# Designing a minibinder against a Blautia relaxase/mobilization nuclease domain-containing protein

Target sequence: MTSLILKITPDEYVNEDAYSKIVKYIYRISKKKSLPILCYGLWPHTHHDIIEQLSHNRTRQKNPPDRLLWHFIISFPDNTPNIYSKYSSFADSIAKLFSYEYQICYACHTDTSNLHFHYVVSSTSYLPNGQPLDEKKNVSICP

Starting binder sequence: MDDFEAPFKGMSKESRKFVVKLIIALIIGMPEFEKEQGDDDKKITIKVEYDDNTIEFTFDDGSEEAKEVLKELEKLAKQ

Structure prediction before any mutation:
């Protein structure tokens, strides 16, 4: 049996400081738990570098959507020992849904009984003929 | 399922499209994760929380209910 919780915030992330605010947020999560921020399509040397790369990619796009990014949380309500080991590869496969075309980063922390992964996905493609994320018809987990 | 779309009406059209597509991908991917873990219990639960609202899906992998849920989600994703 597998249970997960998907949490979506109501924020529209349309203000130009959205990248800075959300990346600083997941950086604080990463720092608190001593777990790294994991990325695809981004070089995660510092959290400032992540913010700059997200912003730079948007400025390269011809008609970017008003929304700068998507932020969502995946939680696993499970009490097993080594809960991070159990779910980390599945959490990474969720990030890989986007990684072919979109910059994504995520950070992980635990509370009492829940493992939480916070994801930040660029709304704009880094591919030459890519589409905005909200216009993409299909998203699939592929090996 | 009565009005399958009703739980999603509190979302913007943009958010609904994103969320529905992500739920579809999770429903497809969770059975493979369970198989890799050697889990014989094929029950899948996805709880979606947004703002003050909650949507919950519980079904057995490969059931007619799971197929019906996927079909309805695919319809919403196309709108």
């Amino acid at each position: 049996m597998t249970s997960l919780i998907l949490k979506i915030t109501p924020d529209e992330y349309v203000n130009e400081d959205a990248y800075s605010k959300i990346v600083k947020y997941i950086y604080r999560i990463s720092k608190k738990k001593s777990l790294p921020i994991l990325c695809y399509g981004l070089w995660p040397h510092t959290h400032h570098d992540i913010i700059e790369q997200l912003s730079h990619n948007r400025t390269r796009q011809k008609n970017p959507p008003d929304r700068l990014l998507w932020h969502f949380i995946i939680s696993f309500p499970d009490n097993t020992p080594n809960i991070y080991s159990k779910y980390s590869s599945f959490a990474d496969s969720i990030a890989k849904l986007f990684s072919y075309e979109y910059q994504i980063c995520y950070a992980c922390h635990t509370d009492t009984s829940n493992l939480h992964f916070h994801y930040v996905v660029s709304s704009t493609s880094y591919l030459p003929n890519g589409q905005p994320l909200d216009e993409k018809k299909n998203v699939s987990i592929c090996p | 399922m009565d009005d399958f779309e009703a739980p999603f009406k509190g979302m913007s059209k943009e958010s609904r499209k994103f969320v529905v597509k992500l739920i579809i991908a999770l429903i497809i991917g969770m059975p493979e994760f369970e198989k890799e873990q050697g889990d014989d219990d094929k029950k899948i639960t996805i709880k979606v929380e947004y703002d003050d609202n909650t949507i919950e899906f519980t079904f057995d992998d490969g059931s007619e209910e799971a197929k019906e849920v996927l079909k309805e989600l695919e319809k919403l994703a196309k709108q």

All structures and effects on binding described here come from computation rather than experiment.

## Gly29 to Leu, Ile46 to Leu, Glu49 to Ile

With Gly29 to Leu, Ile46 to Leu and Glu49 to Ile, predicted affinity improves over the starting design. In the binder's second helix, Gly29 only grazes target Phe90, whereas leucine lies against Phe90, Ile94 and Leu97. On the binder's first strand, Leu46 meets target Leu4 more fully, while Ile49 keeps the contacts glutamate made. Better burial of nonpolar surface probably explains the gain, though no substitution can be credited alone. This mutant becomes the running best.

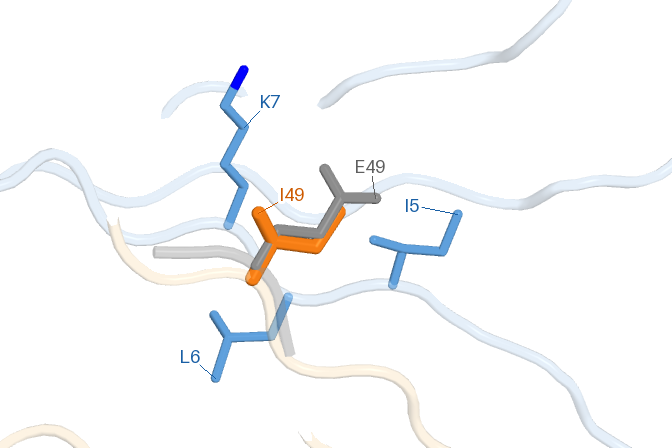
Glu49 to Ile beside target Ile5, Leu6 and Lys7, with the old side chain gray, the new one orange and target residues blue. Throughout, dashed lines are the polar contacts of just the one model drawn; the text counts only contacts that most of the models share.

## Leu26 to Lys, Ile44 to Asn, Tyr50 to Leu

Combining Leu26 to Lys, Ile44 to Asn and Tyr50 to Leu is expected to weaken binding greatly. No reliable pose emerges, so only the old contacts offer clues. Helix residue Leu26 sits among target Leu6, Ile74 and Ile94, where a charge would be costly to bury. On the strand, Tyr50 rests on target Ile8 and Pro10, and Ile44 skims Thr2. Lysine is the likeliest cause, and the mutant is discarded.

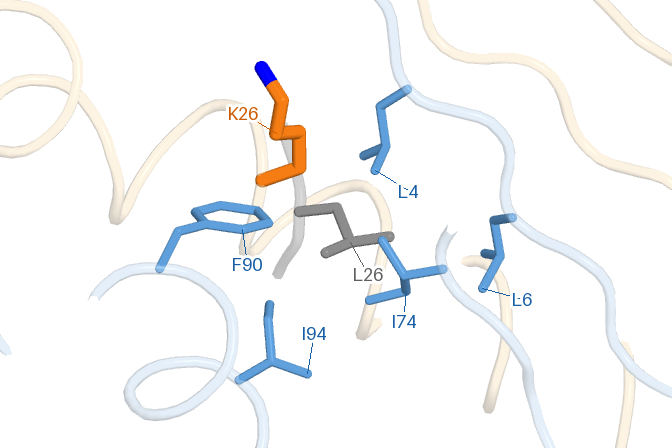
Leu26 to Lys with target Leu4, Leu6, Ile74, Phe90 and Ile94.

## Leu22 to Ala, Met30 to Trp, Glu34 to Ser

The mutant with helix substitutions Leu22 to Ala, Met30 to Trp and Glu34 to Ser is predicted to engage the target less strongly than the running best. Ala22 keeps target Leu6 but cannot reach Phe72 or Phe98. Ser34 gives up glutamate's hydrogen bonds to target Met1 and Thr2. Trp30 adds contact with target Tyr87 and Phe90, which either fails to compensate or itself strains the fit.

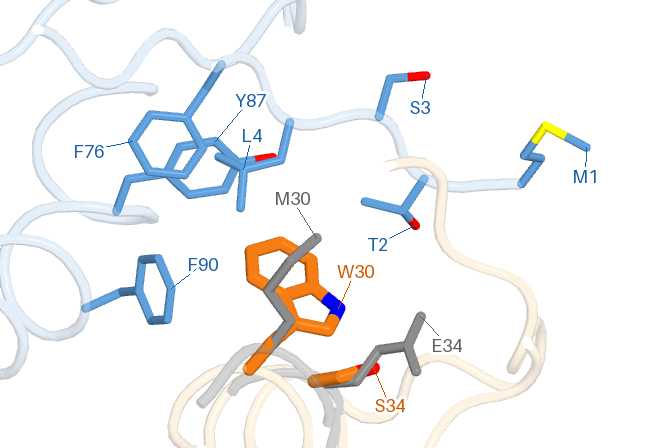
Met30 to Trp and Glu34 to Ser near target Met1, Thr2, Leu4, Tyr87 and Phe90.

## Gln37 to Ile, Thr45 to Ile, Leu46 to Asn

After Gln37 to Ile, Thr45 to Ile and Leu46 to Asn, computed affinity falls far below the running best. Asn46 scarcely reaches target Leu4, against which leucine packed, and Ile45 loses a backbone hydrogen bond to target Thr2. Loop position 37 stays peripheral. A polar amide at position 46 plausibly unsettles the pairing between binder and target strands.

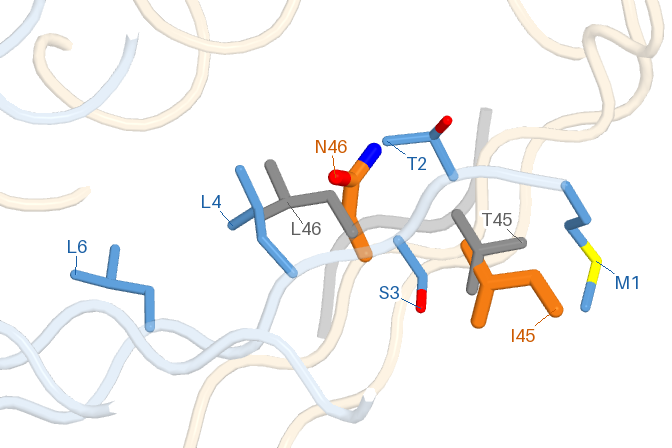
Thr45 to Ile and Leu46 to Asn beside target Met1 through Leu4, and Leu6.

## Asp41 to Met, Lys43 to Leu, Tyr50 to Asp

Together, Asp41 to Met, Lys43 to Leu and Tyr50 to Asp are expected to weaken binding sharply. The loop substitutions at 41 and 43 lose backbone hydrogen bonds to target Met1 and Thr2, although Leu43 now leans on Met1. Short, charged Asp50 hardly touches target Ile8 and Pro10, which tyrosine covered. Loosening both ends of the strand pairing may account for the loss.

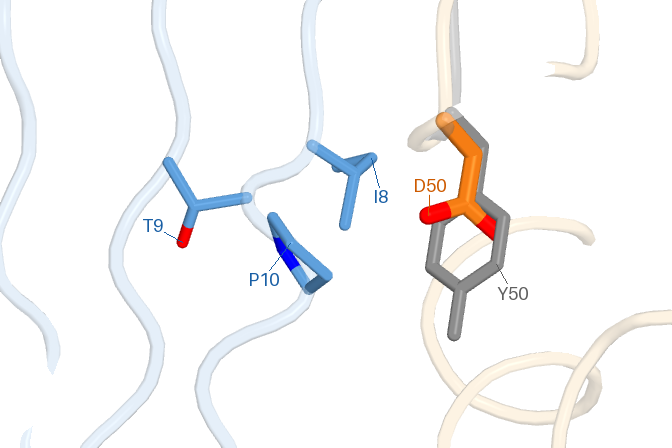
Tyr50 to Asp with target Ile8, Thr9 and Pro10.

## Phe18 to Thr, Ile49 to Val, Asp51 to Gln

The mutant carrying Phe18 to Thr, Ile49 to Val and Asp51 to Gln binds about as strongly as the running best in the model. On the helix, Thr18 loses target Phe72 and Phe98 but hydrogen-bonds to Asp134, as Ser15 now does, perhaps offsetting the lost packing. Val49 loses target Ile5 but preserves the backbone pairing, and loop position 51 still touches target Pro10. The running best stands.

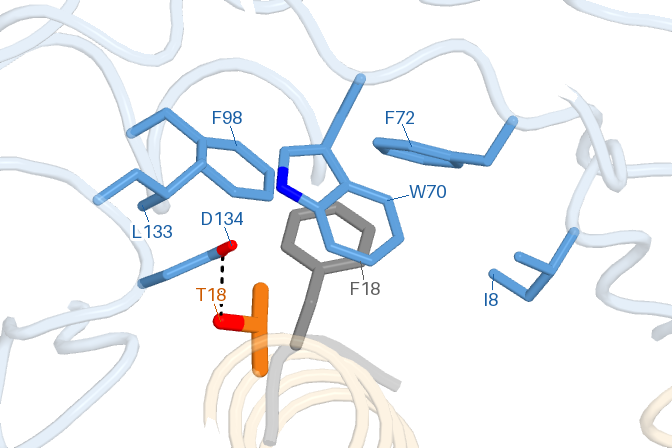
Phe18 to Thr among target Ile8, Trp70, Phe72, Phe98, Leu133 and Asp134.

## Ser15 to Val, Ala25 to Gly, Pro31 to Val

With Ser15 to Val, Ala25 to Gly and Pro31 to Val, predicted affinity rises above the running best. Val15 offers target Trp70 a more hydrophobic partner than serine did. Gly25 has less contact with target Leu97, and position 31 has no steady target contact either way. Replacing proline, which distorts helices, may let this helix settle: binder Leu26, Ile28 and Leu29 now reach target Leu4, Ile141 and Ser93, respectively. All three substitutions pass into the new running best.

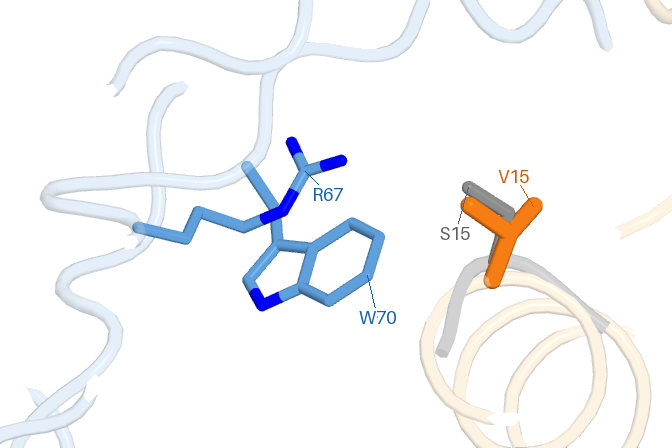
Ser15 to Val beside target Arg67 and Trp70.

## Lys47 to Thr, Val48 to Ile, Ile49 to Glu

Lys47 to Thr, Val48 to Ile and Ile49 to Glu are expected to leave binding essentially as it is. These strand positions keep their packing on target Ile5, Leu6 and Lys7, and their backbone hydrogen bonds. Such bonds need no particular side chain, which may explain the tolerance. The return of Glu49 also suggests that Ile49 contributed little to the first gain.

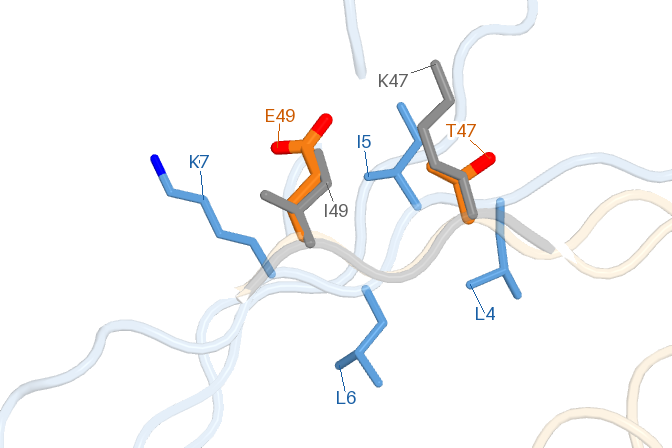
Ile49 to Glu and Lys47 to Thr along target Leu4 through Lys7.

## Leu22 to Phe, Leu26 to Phe, Gln37 to Glu

The mutant with Leu22 to Phe, Leu26 to Phe and Gln37 to Glu is predicted to engage the target far less strongly than the running best. Phe22 adds target Ile94 and Leu97 to leucine's partners, Phe26 keeps the same partners, and Glu37 remains marginal. However, binder Phe18 loses target Phe72. Two rings on neighboring helical turns may overfill the hydrophobic site, despite touching more of it.

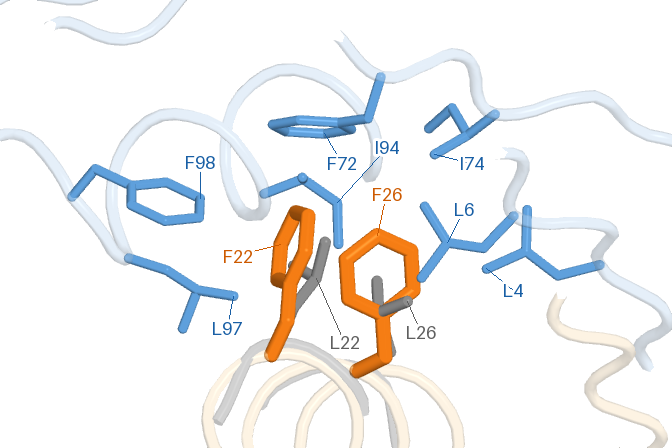
Leu26 to Phe and Leu22 to Phe among target Leu4, Leu6, Phe72, Ile74, Ile94, Leu97 and Phe98.

## Glu14 to Gln, Leu46 to Met, Ala77 to Trp

After Glu14 to Gln, Leu46 to Met and Ala77 to Trp, computed affinity stays near the running best. On the second helix, Gln14 loses a salt bridge to target Arg67 but also removes a like charge beside target Asp134, effects that may cancel. Met46, still hydrophobic, stays on target Leu4. Trp77, in the third helix, reaches target Lys136 through Val139 without net benefit.

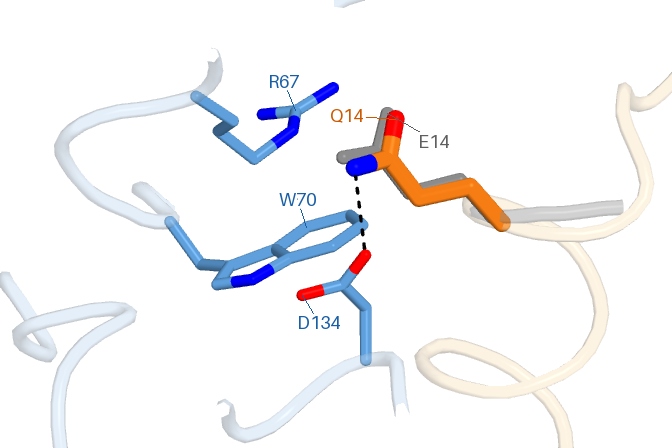
Glu14 to Gln with target Arg67, Trp70 and Asp134.

## Glu14 to Ser, Lys47 to Leu, Tyr50 to Arg

Glu14 to Ser, Lys47 to Leu and Tyr50 to Arg should have little effect on predicted binding. Ser14 drops the salt bridge and only brushes the target, while Leu47 maintains the strand pairing. Arg50 loses target Pro10 but holds Ile8, probably through the long aliphatic stem that aspartate lacks.

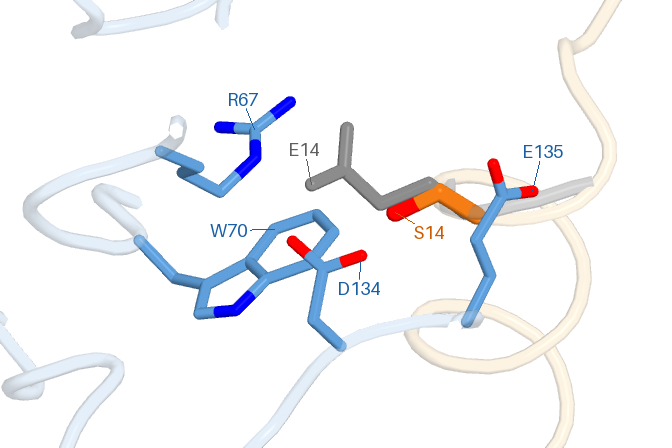
Glu14 to Ser with target Arg67, Trp70, Asp134 and Glu135.

## Glu14 to Asp, Lys47 to Thr, Val48 to Ile

The mutant bearing Glu14 to Asp, Lys47 to Thr and Val48 to Ile is modelled to bind about as strongly as the running best. Asp14 keeps both the attraction to target Arg67 and the repulsion from Asp134. Thr47 and Ile48 again preserve the strand contacts. Position 14 thus seems to matter little, whether charged or neutral.

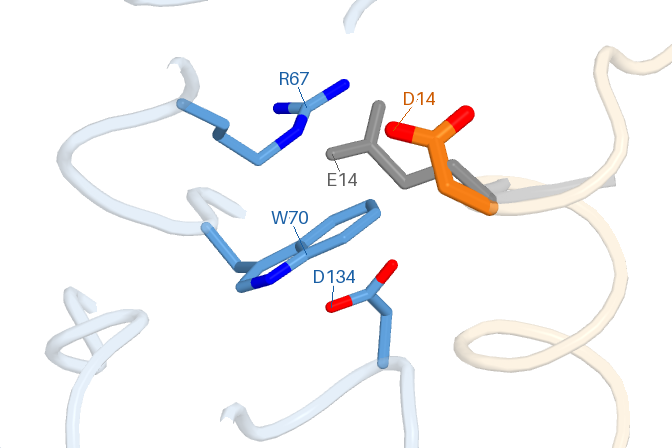
Glu14 to Asp with target Arg67, Trp70 and Asp134.

## Lys21 to Gln, Ile28 to Lys, Glu34 to Gln

With Lys21 to Gln, Ile28 to Lys and Glu34 to Gln, predicted affinity is largely retained. Gln21 gives up lysine's hydrogen bonds to the backbone of target Leu133, Asp134 and Lys136, and instead touches Ile141, which position 28 releases. Gln34 still hydrogen-bonds to target Thr2. The lost helix contacts may be worth little because water can replace exposed hydrogen bonds.

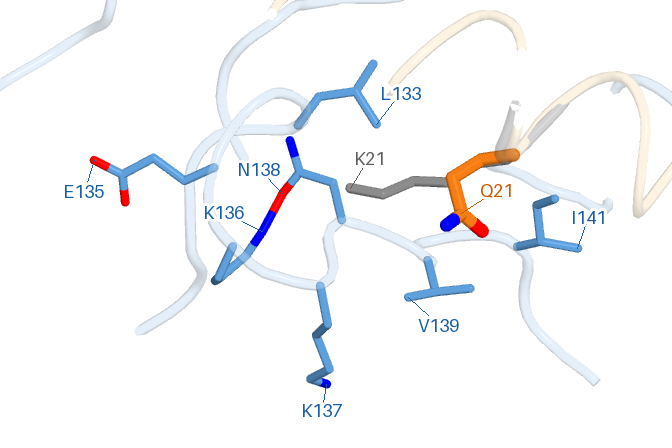
Lys21 to Gln near target Leu133, Lys136, Val139 and Ile141.

## Lys21 to Arg, Ile23 to Tyr, Glu34 to Gln

Lys21 to Arg, Ile23 to Tyr and Glu34 to Gln are expected to weaken binding. Arg21 and Gln34 both lose their hydrogen bonds to the target, while Tyr23, like isoleucine, only grazes target Leu6. The preceding mutant tolerates Gln34 and the loss of Lys21's bonds, so bulk at 21 or 23 may be disturbing the helix, though the contacts do not settle this.

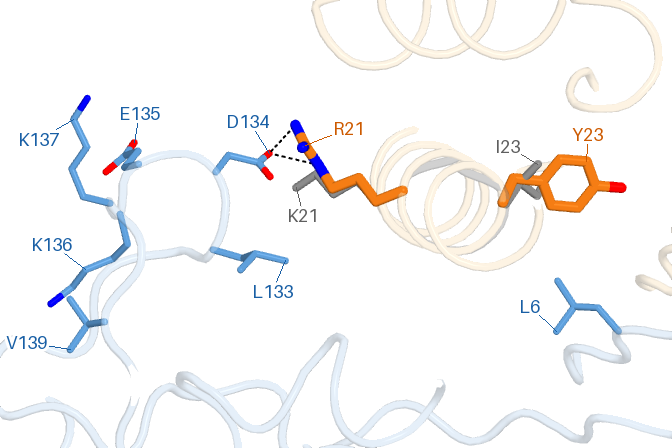
Lys21 to Arg and Ile23 to Tyr with target Leu6, Leu133, Asp134 and Lys136.

## Leu22 to Ala, Gln37 to Ile, Ile44 to Val

The mutant with Leu22 to Ala, Gln37 to Ile and Ile44 to Val is predicted to engage the target about as well as the running best. Ala22 withdraws from target Phe72 and Phe98 and barely reaches Leu6, while positions 37 and 44 stay peripheral. A small residue at 22 therefore appears tolerable. The earlier loss with Ala22 more likely reflects Trp30 or Ser34, although the background differs.

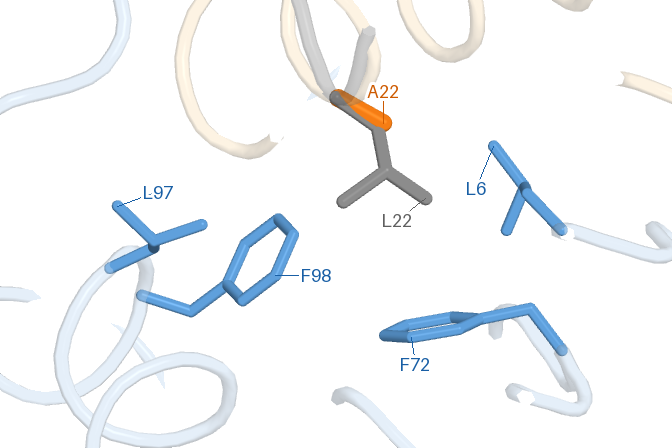
Leu22 to Ala with target Leu6, Phe72, Leu97 and Phe98.

## Leu26 to Phe, Met30 to Ile, Thr45 to Ile

After Leu26 to Phe, Met30 to Ile and Thr45 to Ile, computed affinity remains close to the running best. Phe26 adds target Phe72 to leucine's contacts, Ile30 loses target Thr2 but keeps Leu4 and Phe90, and Ile45 preserves the strand pairing. This tolerance points to Phe22, alone or alongside Phe26, and to Asn46 as the likely causes of earlier losses.

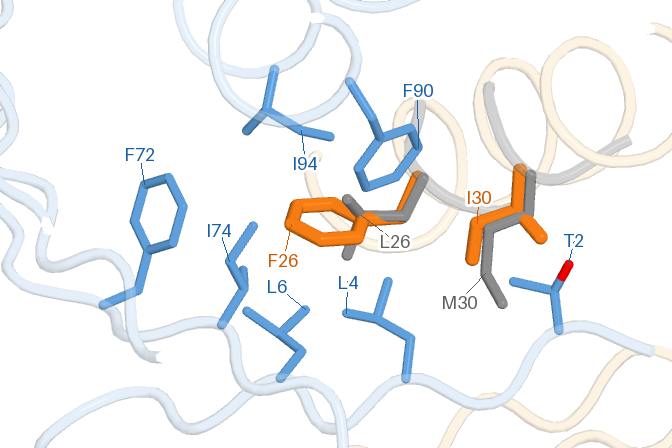
Leu26 to Phe and Met30 to Ile among target Leu4, Leu6, Phe72, Ile74, Phe90 and Ile94.

## Leu22 to His, Phe33 to Met, Val48 to Tyr

Leu22 to His, Phe33 to Met and Val48 to Tyr are expected to weaken binding greatly. His22 keeps leucine's partners but puts a polar ring against target Leu6, Phe72 and Phe98. Further along the helix, Met33 loses target Thr2 and Lys86. On the strand, Tyr48 extends from target Leu6 to Ile8. Buried polarity and crowding are both plausible causes, but they cannot be separated here.

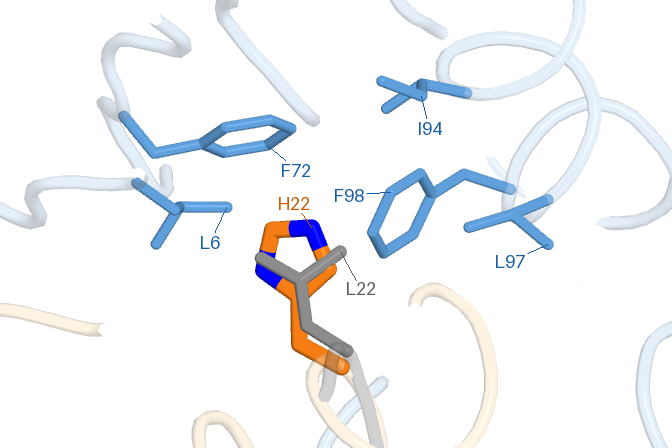
Leu22 to His among target Leu6, Phe72, Ile94, Leu97 and Phe98.

## Lys17 to Gly, Glu34 to Gln, Ile44 to Val

The mutant carrying Lys17 to Gly, Glu34 to Gln and Ile44 to Val roughly matches the running best in predicted binding. Gly17 gives up only a glancing helix contact with target Asp134, and Val44 still skims target Thr2. Gln34 keeps hydrogen bonds to Thr2, suggesting that this position needs no charge. The running best stands.

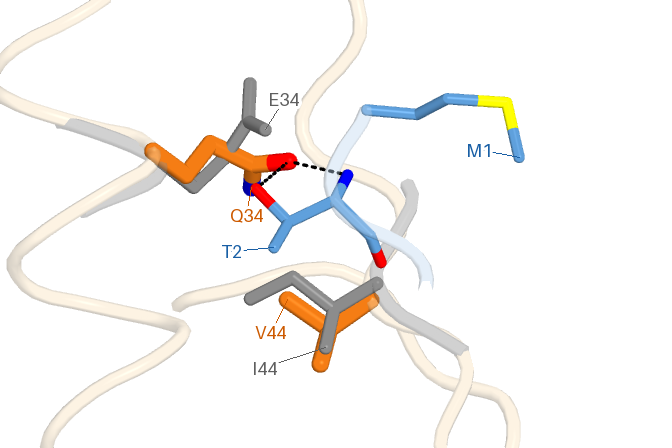
Glu34 to Gln and Ile44 to Val beside target Met1 and Thr2.

## The resulting design

The best design overall carries Ser15 to Val, Ala25 to Gly, Gly29 to Leu, Pro31 to Val, Ile46 to Leu and Glu49 to Ile. It is predicted to bind far more strongly than the starting design, with a confidently modelled interface.

Final binder sequence: MDDFEAPFKGMSKEVRKFVVKLIIGLIILMVEFEKEQGDDDKKITLKVIYDDNTIEFTFDDGSEEAKEVLKELEKLAKQ

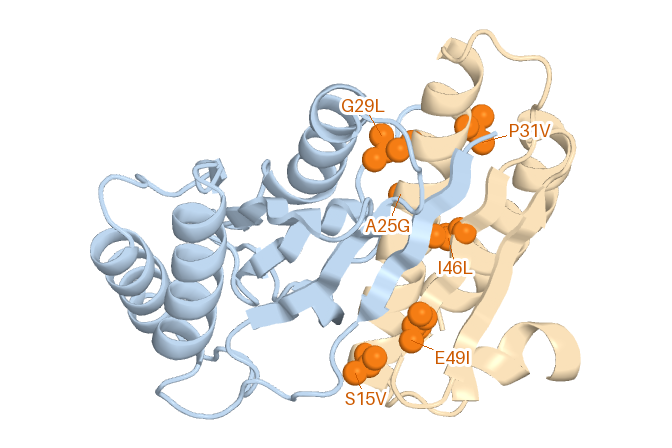
The final complex, with the target pale blue, the binder pale orange and side chains that differ from the start as orange spheres.

## What this target wants from a binder

The predictions favor a helix whose nonpolar face covers target Leu4, Leu6, Phe72, Ile74, Phe90, Ile94, Leu97 and Phe98. Binder positions 22, 26, 29, 30 and 33 carry this contact. Leucine suits the first three, with Met or Ile at 30 and Phe at 33. Val15 against target Trp70 and a helix without Pro31 also accompany a predicted gain.

They also favor a strand paired with the target's N-terminal segment, held by backbone hydrogen bonds from binder positions 41, 43, 45, 47 and 49. The last three accept varied side chains. Position 46 suits Leu or Met, 48 suits Val or Ile, and 50 suits a long side chain that reaches target Ile8. Nearby, Glu or Gln at helix position 34 can hydrogen-bond to target Thr2.

Because substitutions come in groups, the warnings are inferences. The predictions disfavor rings at binder position 22, a charge at 26, short polar residues at 46 or 50, and changes that break the backbone pairing at 41 and 43. Altering the charge at 14 or adding peripheral contacts brings no evident predicted gain.